# Nanobody designs against a sucrose-6-phosphate hydrolase

Target, sucrose-6-phosphate hydrolase from Hydrogenibacillus schlegelii (possibly a single domain): MAVTRGDRLEIDLTFDVARSTAHRFGIDVRASSNRRERTRLLYDRRARRFRFDRSRSGIVGGVREVSLSAERLRLHLFIDRSSVELFVNDGERSFTARVYPDPGSDGVLIFAEGGAVVVESMRVWRLKNIWAGMLH

Starting nanobody: QVQLVESGGGLVQAGDSLRLSCAASGRTSSIYAMGWFRQAPGKERERVASIRLLTGRTDYADSVKGRFTISRDNAKRTLYLQMNTLKPEDTAVYYCAAIDFDRKGYWGQGTQVTVSS

Computed backbone of the complex, before any changes:
Amino acid sequence: MAVTRGDRLEIDLTFDVARSTAHRFGIDVRASSNRRERTRLLYDRRARRFRFDRSRSGIVGGVREVSLSAERLRLHLFIDRSSVELFVNDGERSFTARVYPDPGSDGVLIFAEGGAVVVESMRVWRLKNIWAGMLH
Amino acid sequence: QVQLVESGGGLVQAGDSLRLSCAASGRTSSIYAMGWFRQAPGKERERVASIRLLTGRTDYADSVKGRFTISRDNAKRTLYLQMNTLKPEDTAVYYCAAIDFDRKGYWGQGTQVTVSS
């Protein structure tokens, strides 16, 4: 699994769902080293549902879930310490939430259950300056 | 593709207010952030203000904080910049900008703002 660290990241991750065999897969962000604490973004392929799971993201959090059928899953994340913005498939679904992890919980991990996941692309930036490429 | 057209520039005196508008058209549903930039003669283009369209979160250059307000009207696909307490150093061509989910950027043609002392 690709692994990086940071609490102020922009992540652009695309899964090839059609070529993946895993039943459930996604990305954990703001994860502790033992992964007991994390903010989990999960696609359940059998159920055709996407979850934004904050149940282990520090203080009290919840799970939000939507129906989603896709051959390609693009997750575009903006993490700024306690803030998470997520756009799924170019904004077809979107989520914003606060999370309250331990400051040292800055892990980023891809996971797969019941098979393999195919990552089409993943890019990560440490800075929030989304405009940098436009300013030459 | 996205097209951006600015309006509302002009000549004003120091201390005056102006409101700039930016009409967005085309495939605007793919845009996740918009902003205002400016370029004074002989200077590099700089960010003035930006807004995240999903959350409404705004960000401002230090030189305009407290004086300028970025806002939008989702129904009309229009971005605004309210510029209060204008100073001669705010003189520039002001550009509307947008960025889509593929990180492709779009610029308007610009509108001149001139602030005399």

The site combined a strand surface, including the target's Arg74, His76, Phe78, Glu85 and Phe87, with a loop carrying Ile130, Trp131 and Met134. All structures and binding effects here were computed, not measured, and may be mistaken.

Numbering is sequential along each chain, with no antibody scheme applied. Substitutions were always in the binder, each made on the best design so far, called the template.

## The Trp131 loop and the strand surface

The first design changed Gly35 to Tyr, at a CDR1 position that only grazed the target's Trp131. The short version: worse predicted binding. The variant could not be placed reliably on the target, and the ring may have needed more room than was available.

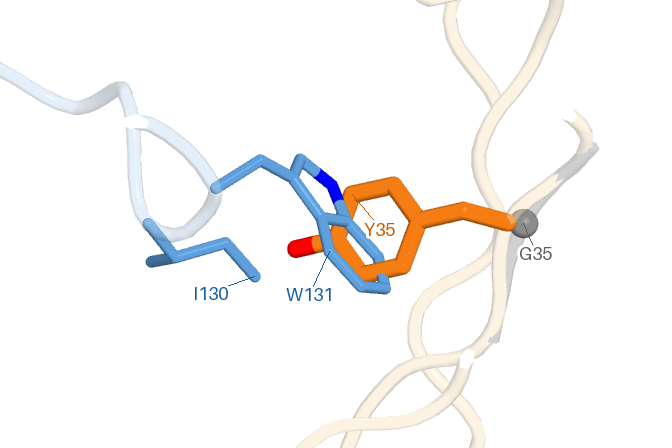
Gly35 to Tyr laid onto the template's pose near the target's Ile130 and Trp131, with the old side chain gray, the new one orange and target residues blue. These views use one predicted model apiece and draw its polar contacts as dashes; a bond that most other predictions lack is treated as absent in the text.

Leu54 to Phe altered a CDR2 residue resting against the target's Phe87, Ser94 and Thr96. The predicted interaction was essentially unaffected. The pose was uncertain, leaving it unclear how the ring fitted.

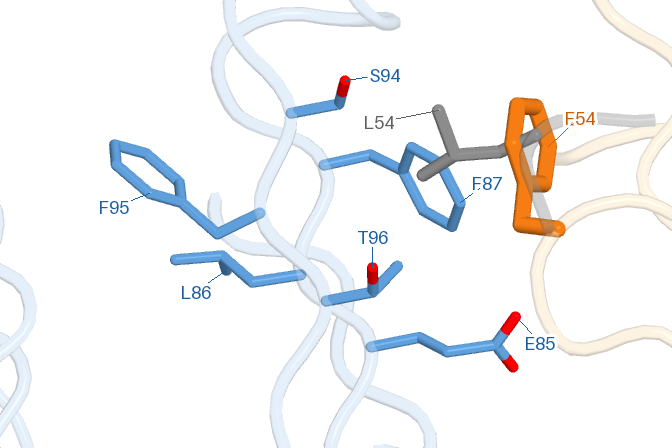
Leu54 to Phe beside the target's Phe87, Ser94 and Thr96.

Gly35 to Ala and Leu54 to Val revisited both positions, next to the target's Trp131 and Phe87 respectively. The expected consequence was preserved binding. Ala35 met Trp131, while the shorter Val54 reached only Phe87. A small gain and loss may have cancelled, or neither mattered much.

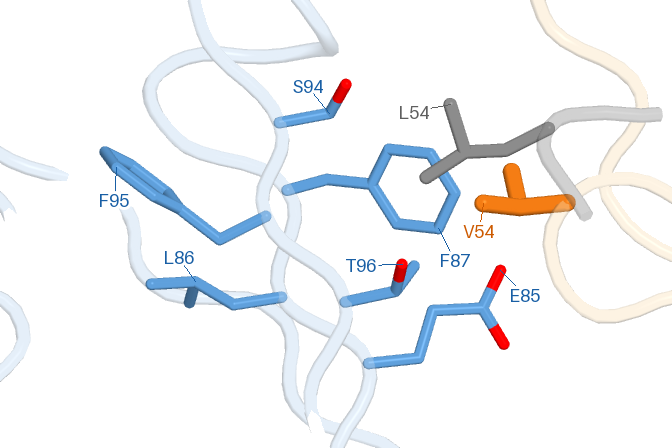
Leu54 to Val near the target's Phe87, Ser94 and Thr96.

Next came Thr55 to Arg in CDR2 and Ile99 to Thr in CDR3. Thr55 had hydrogen-bonded to the target's Glu85, and Ile99 had lain against Ile130, Trp131 and Met134. With both, the binder was predicted to bind much as before. Arg55 hydrogen-bonded to Ser83 but approached the target's Arg98, a like charge, while Thr99 kept only Trp131. The new bond may have offset those costs.

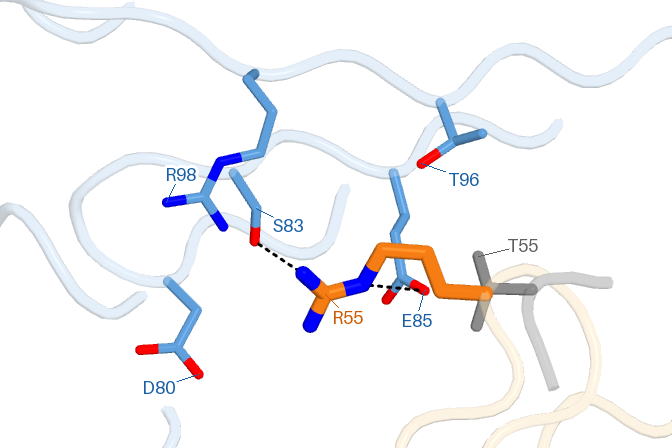
Thr55 to Arg among the target's Asp80, Ser83, Glu85, Thr96 and Arg98.

Tyr32 to Leu was paired with Ile99 to Met. Tyr32, in CDR1, had spanned the target's His76, Phe78, Phe87 and Ile130, the last shared with Ile99. In short: no predicted change. Leu32 retained the phenylalanines and Met99 retained Trp131 and Met134, which apparently preserved enough hydrophobic contact.

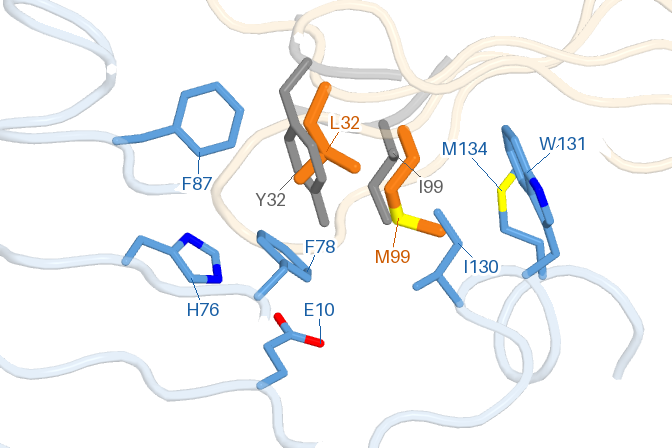
Tyr32 to Leu and Ile99 to Met near the target's Phe78, Phe87, Ile130, Trp131 and Met134.

Ser50 to Phe and Asp102 to Ser replaced a CDR2 contact with the target's Trp131 and a CDR3 salt bridge to Arg74. The modelled interaction stayed about level. No dependable pose emerged to explain why.

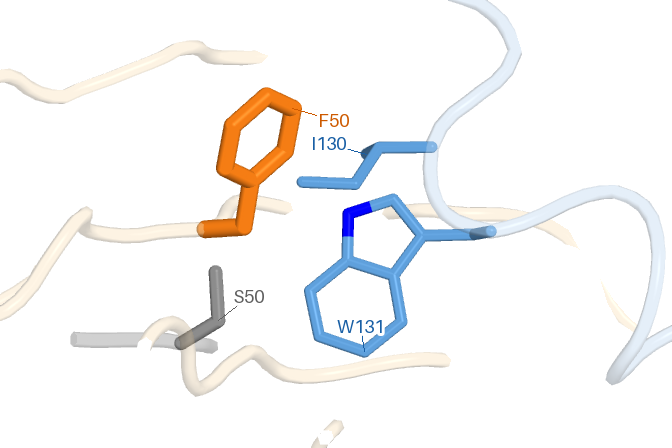
Ser50 to Phe beside the target's Ile130 and Trp131.

Gly35 to Ile and Ala97 to Asp changed small residues that both skimmed the target's Trp131, with Ala97 also near Met134. The predicted consequence was weakened binding. The pose was unresolved, but either crowding or a charge beside these nonpolar side chains could have been responsible.

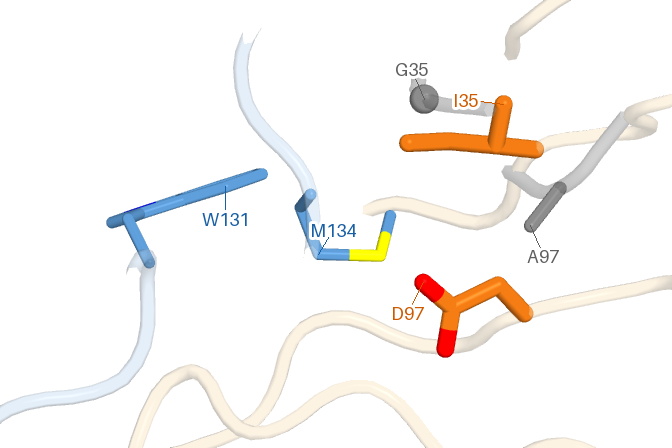
Ala97 to Asp and Gly35 to Ile near the target's Trp131 and Met134.

Ala97 to Tyr then altered that light contact with the target's Trp131 and Met134 on its own. This binder was predicted to bind less avidly. Its placement was unreliable, though the result suggested little room for a large side chain at 97.

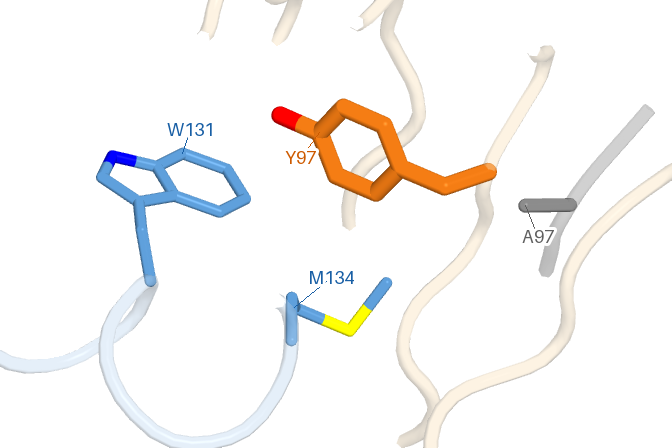
Ala97 to Tyr beside the target's Trp131 and Met134.

## The polar edges around Glu85 and Arg74

Tyr32 to Thr accompanied Arg57 to Gln. Tyr32 had covered the target's Phe78 and Phe87, while Arg57, in CDR2, had hydrogen-bonded to Ser83 and formed a salt bridge with Glu85. The short version: about the same computed binding. Neither original side chain seemed indispensable, although the pose was too doubtful to interpret.

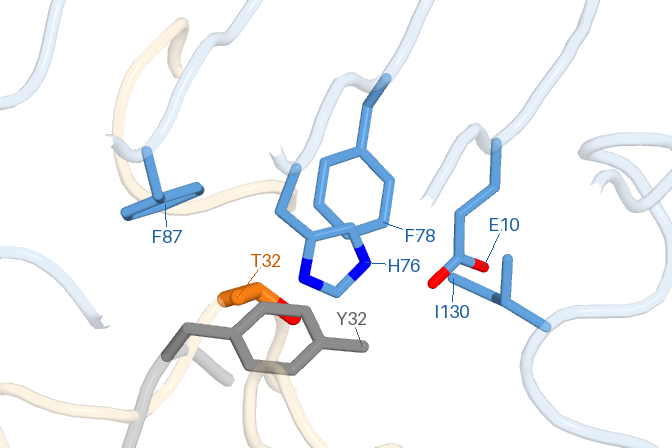
Tyr32 to Thr near the target's His76, Phe78, Phe87 and Ile130.

Asp102 to Thr removed a charge that paired with the target's Arg74 but also sat near its Asp90. The computed interaction was about the same. Thr102 made no lasting contact, while the binder's Phe101 gained a backbone hydrogen bond to His76. Losing attraction and repulsion together may have been an even trade.

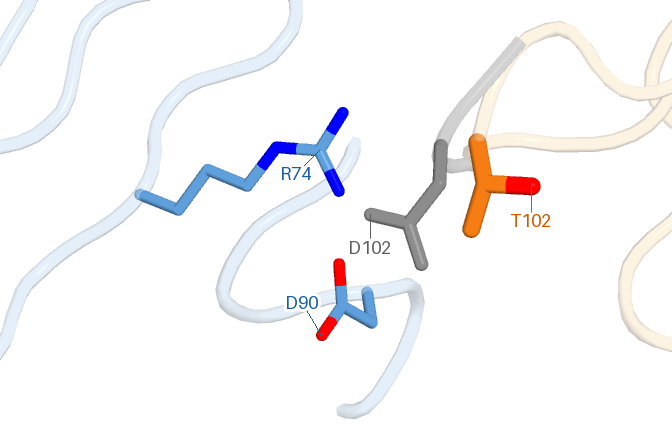
Asp102 to Thr near the target's Arg74 and Asp90.

One design combined Gly35 to Arg, Arg52 to Asn, Gly105 to Asp and Tyr106 to Glu. Arg52, in CDR2, had formed a salt bridge with the target's Glu85 and touched Phe78 and Ile130. Gly35 had brushed Trp131, and the two CDR3 residues Met134. The expected consequence was weaker binding. No trustworthy pose was found; the missing salt bridge and the new charges near a hydrophobic loop were both plausible causes.

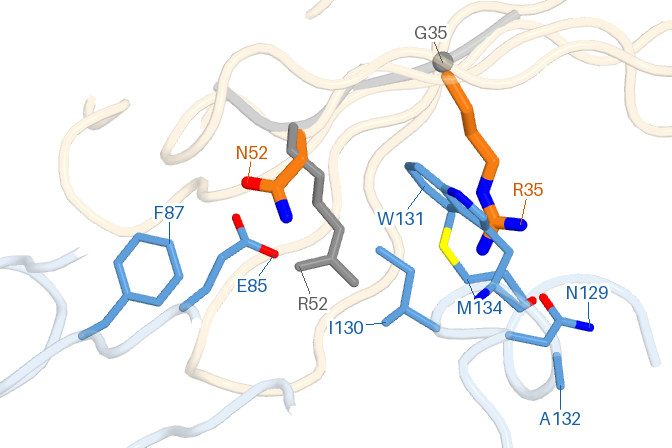
Arg52 to Asn and Gly35 to Arg laid onto the template's pose near the target's Glu85, Ile130 and Trp131.

## CDR3 and the length of the Trp131 loop

Ile99 to Arg was combined with Asp102 to Asn. Ile99 had made nonpolar contacts with the target's Ile130, Trp131 and Met134, and Asp102 had sat between Arg74 and Asp90. With these, the binder was predicted to bind far more avidly, and the design became the template.

Arg99 lay along Trp131 and Met134 and hydrogen-bonded to the backbone of Ile130 and Ala132. Arginine suits such a spot because its long stem is nonpolar and its tip can donate to backbone carbonyls. Asn102 hydrogen-bonded to Arg74 without bringing a negative charge near Asp90, and the binder's Phe101 again gained the backbone bond to His76. Either substitution, or both, could have driven the gain.

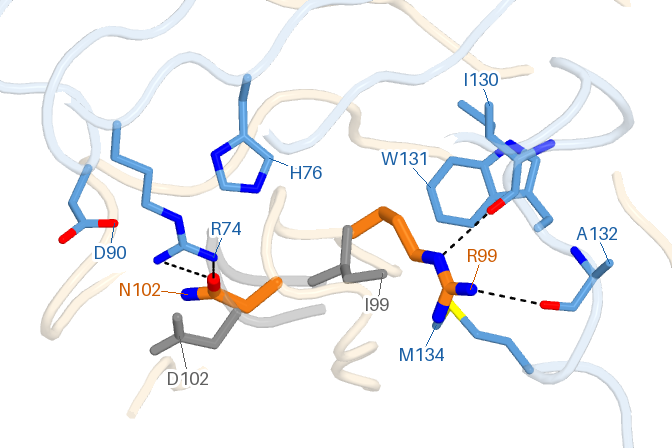
Ile99 to Arg and Asp102 to Asn with the target's Arg74, Asp90, Ile130, Trp131, Ala132 and Met134.

Ala33 to Ser added a hydroxyl to a CDR1 residue lying against the target's Trp131. In short: much worse predicted binding. Ser33 still touched Trp131, but the bond from the binder's Phe101 to His76 disappeared. Burying an unpaired hydroxyl may have been costly, though the contacts did not fully explain so large a drop.

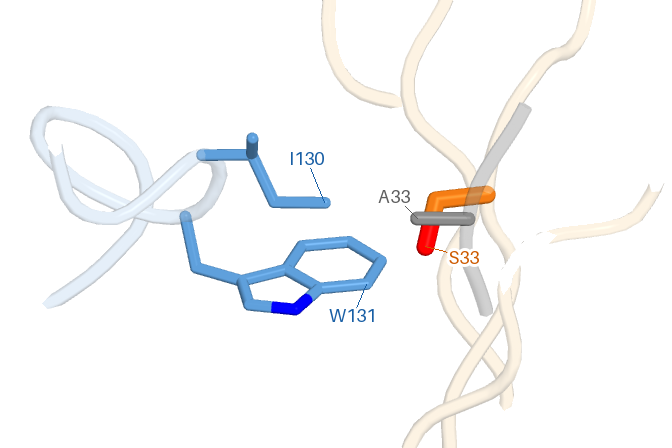
Ala33 to Ser beside the target's Ile130 and Trp131.

Phe101 to Arg replaced a CDR3 ring set against the target's His76, Phe87, Asp90 and Gly91. The predicted interaction suffered. Arg101 hydrogen-bonded to Asp90's backbone and, through its own backbone, to Arg74, but lost His76 and Gly91. A positive charge near the target's Arg74 was probably a poor substitute for nonpolar contact.

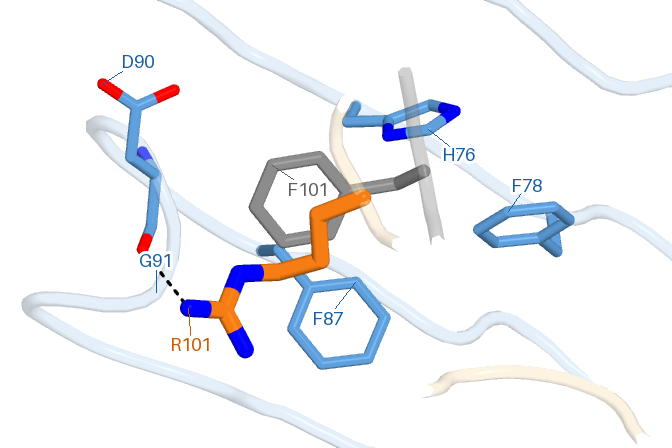
Phe101 to Arg among the target's His76, Phe87, Asp90 and Gly91.

Gly35 to Asp and Tyr106 to Asp changed residues at the fringes of the target's Trp131 and Met134 respectively. The modelled consequence was greatly weakened binding. The pose was uncertain, but acids beside this hydrophobic loop may have shed water without finding partners.

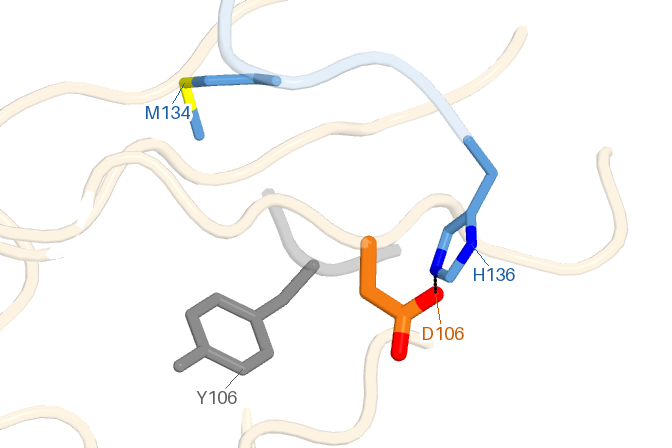
Tyr106 to Asp near the target's Met134 and His136.

## The Phe87 surface and its acidic border

Tyr32 to Val came with Thr55 to Ser. In this template, Tyr32 touched the target's Phe78, Phe87 and Ile130, and Thr55 leaned on Glu85 without a hydrogen bond. With the pair, the binder was expected to bind more avidly, and both were carried forward. Val32 kept the phenylalanines, and Ser55 hydrogen-bonded to Glu85. The binder's Arg99 gained a salt bridge to Glu10 and contact with Ile130 but lost its Ala132 bond. The smaller side chains may have let the interface settle differently.

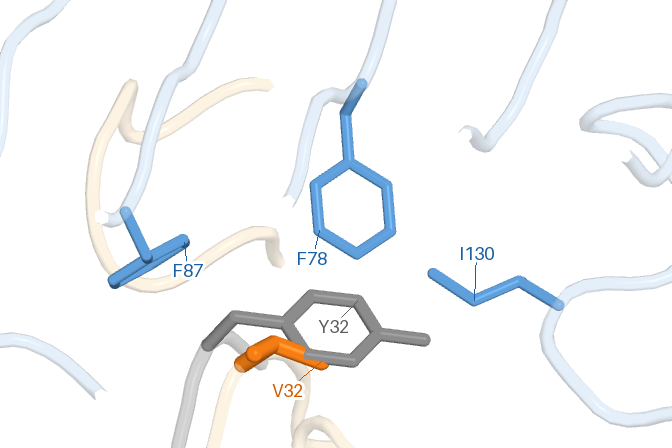
Tyr32 to Val near the target's Phe78, Phe87 and Ile130.

Phe101 to Ile changed the residue now resting on the target's His76, Phe87 and Asp90. The short version: better predicted binding, making this the template. Ile101 kept those contacts, added Arg74, and formed backbone hydrogen bonds to Arg74 and His76. The binder's Ser29 also reached Gly91. A compact, branched hydrophobe probably let the CDR3 backbone approach the strand more closely.

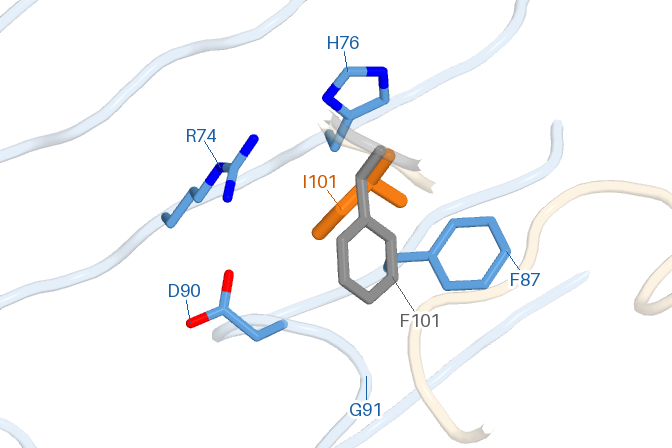
Phe101 to Ile among the target's Arg74, His76, Phe87, Asp90 and Gly91.

Val32 to Tyr was combined with Ser55 to Lys, Gly56 to Gln and Arg57 to Asp. Val32 had touched the target's Phe78 and Phe87, Ser55 had hydrogen-bonded to Glu85, and Arg57 had by then paired with Asp80. Gly56 had no stable contact. The predicted interaction benefited, and all four were kept.

Tyr32 regained Ile130. Lys55 took over the Asp80 salt bridge and hydrogen-bonded to Ser83, retaining a backbone bond to Glu85, while Gln56 and Asp57 made no persistent contacts. The binder's Ala33 shifted from Trp131 to Ile130, and Arg99 traded Glu10 for Ala132 again. Moving the positive charge to 55 may have helped, but no substitution was isolated.

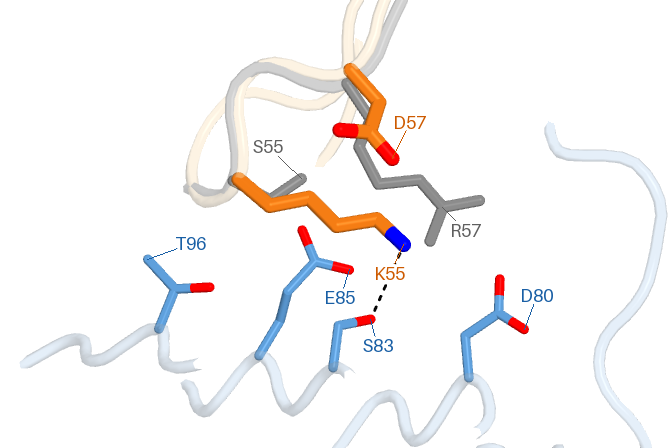
Ser55 to Lys and Arg57 to Asp near the target's Asp80, Ser83, Glu85 and Thr96.

## The whole interface

That design was the best overall, with a confidently modelled interface and predicted binding far better than the start's. It differed from the starting nanobody by Lys55, Gln56, Asp57, Arg99, Ile101 and Asn102.

Final nanobody: QVQLVESGGGLVQAGDSLRLSCAASGRTSSIYAMGWFRQAPGKERERVASIRLLKQDTDYADSVKGRFTISRDNAKRTLYLQMNTLKPEDTAVYYCAARDINRKGYWGQGTQVTVSS

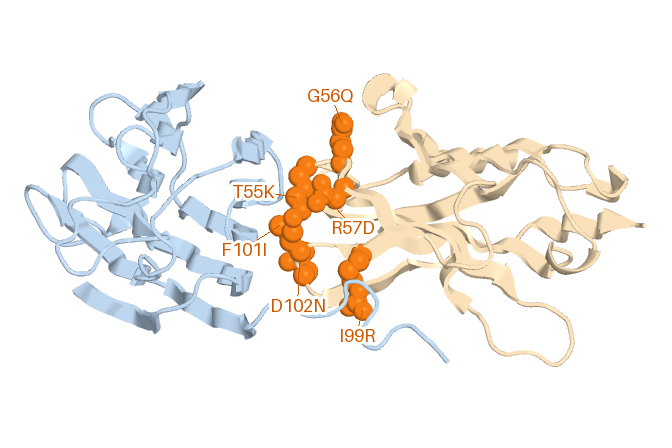
The final complex, with the target pale blue, the binder pale orange and side chains differing from the start as orange spheres.

The predictions favored a binder that covered the target's Trp131 loop and its Phe78 and Phe87 surface, with polar partners around the edges. In CDR3, they favored Arg99 against the loop together with neutral Asn102 at the target's Arg74, and Ile over Phe or Arg at 101. In CDR2, the best design offered Arg52 and Lys55 to the target's Glu85 and Asp80. The binder's Phe37 and Trp107 against the loop, and Arg103 paired with the target's Glu10, persisted but were never varied.

Binder positions 32 and 54 accepted several hydrophobic side chains near the target's Phe87. The predictions were stricter around its Trp131, favoring Ala at 33, Gly or Ala at 35, and Ala at 97. They argued against even a hydroxyl at 33 and against bulk at 35 or 97. Charges at 35, 97 or 106 also looked best avoided, although those were only tried in combination.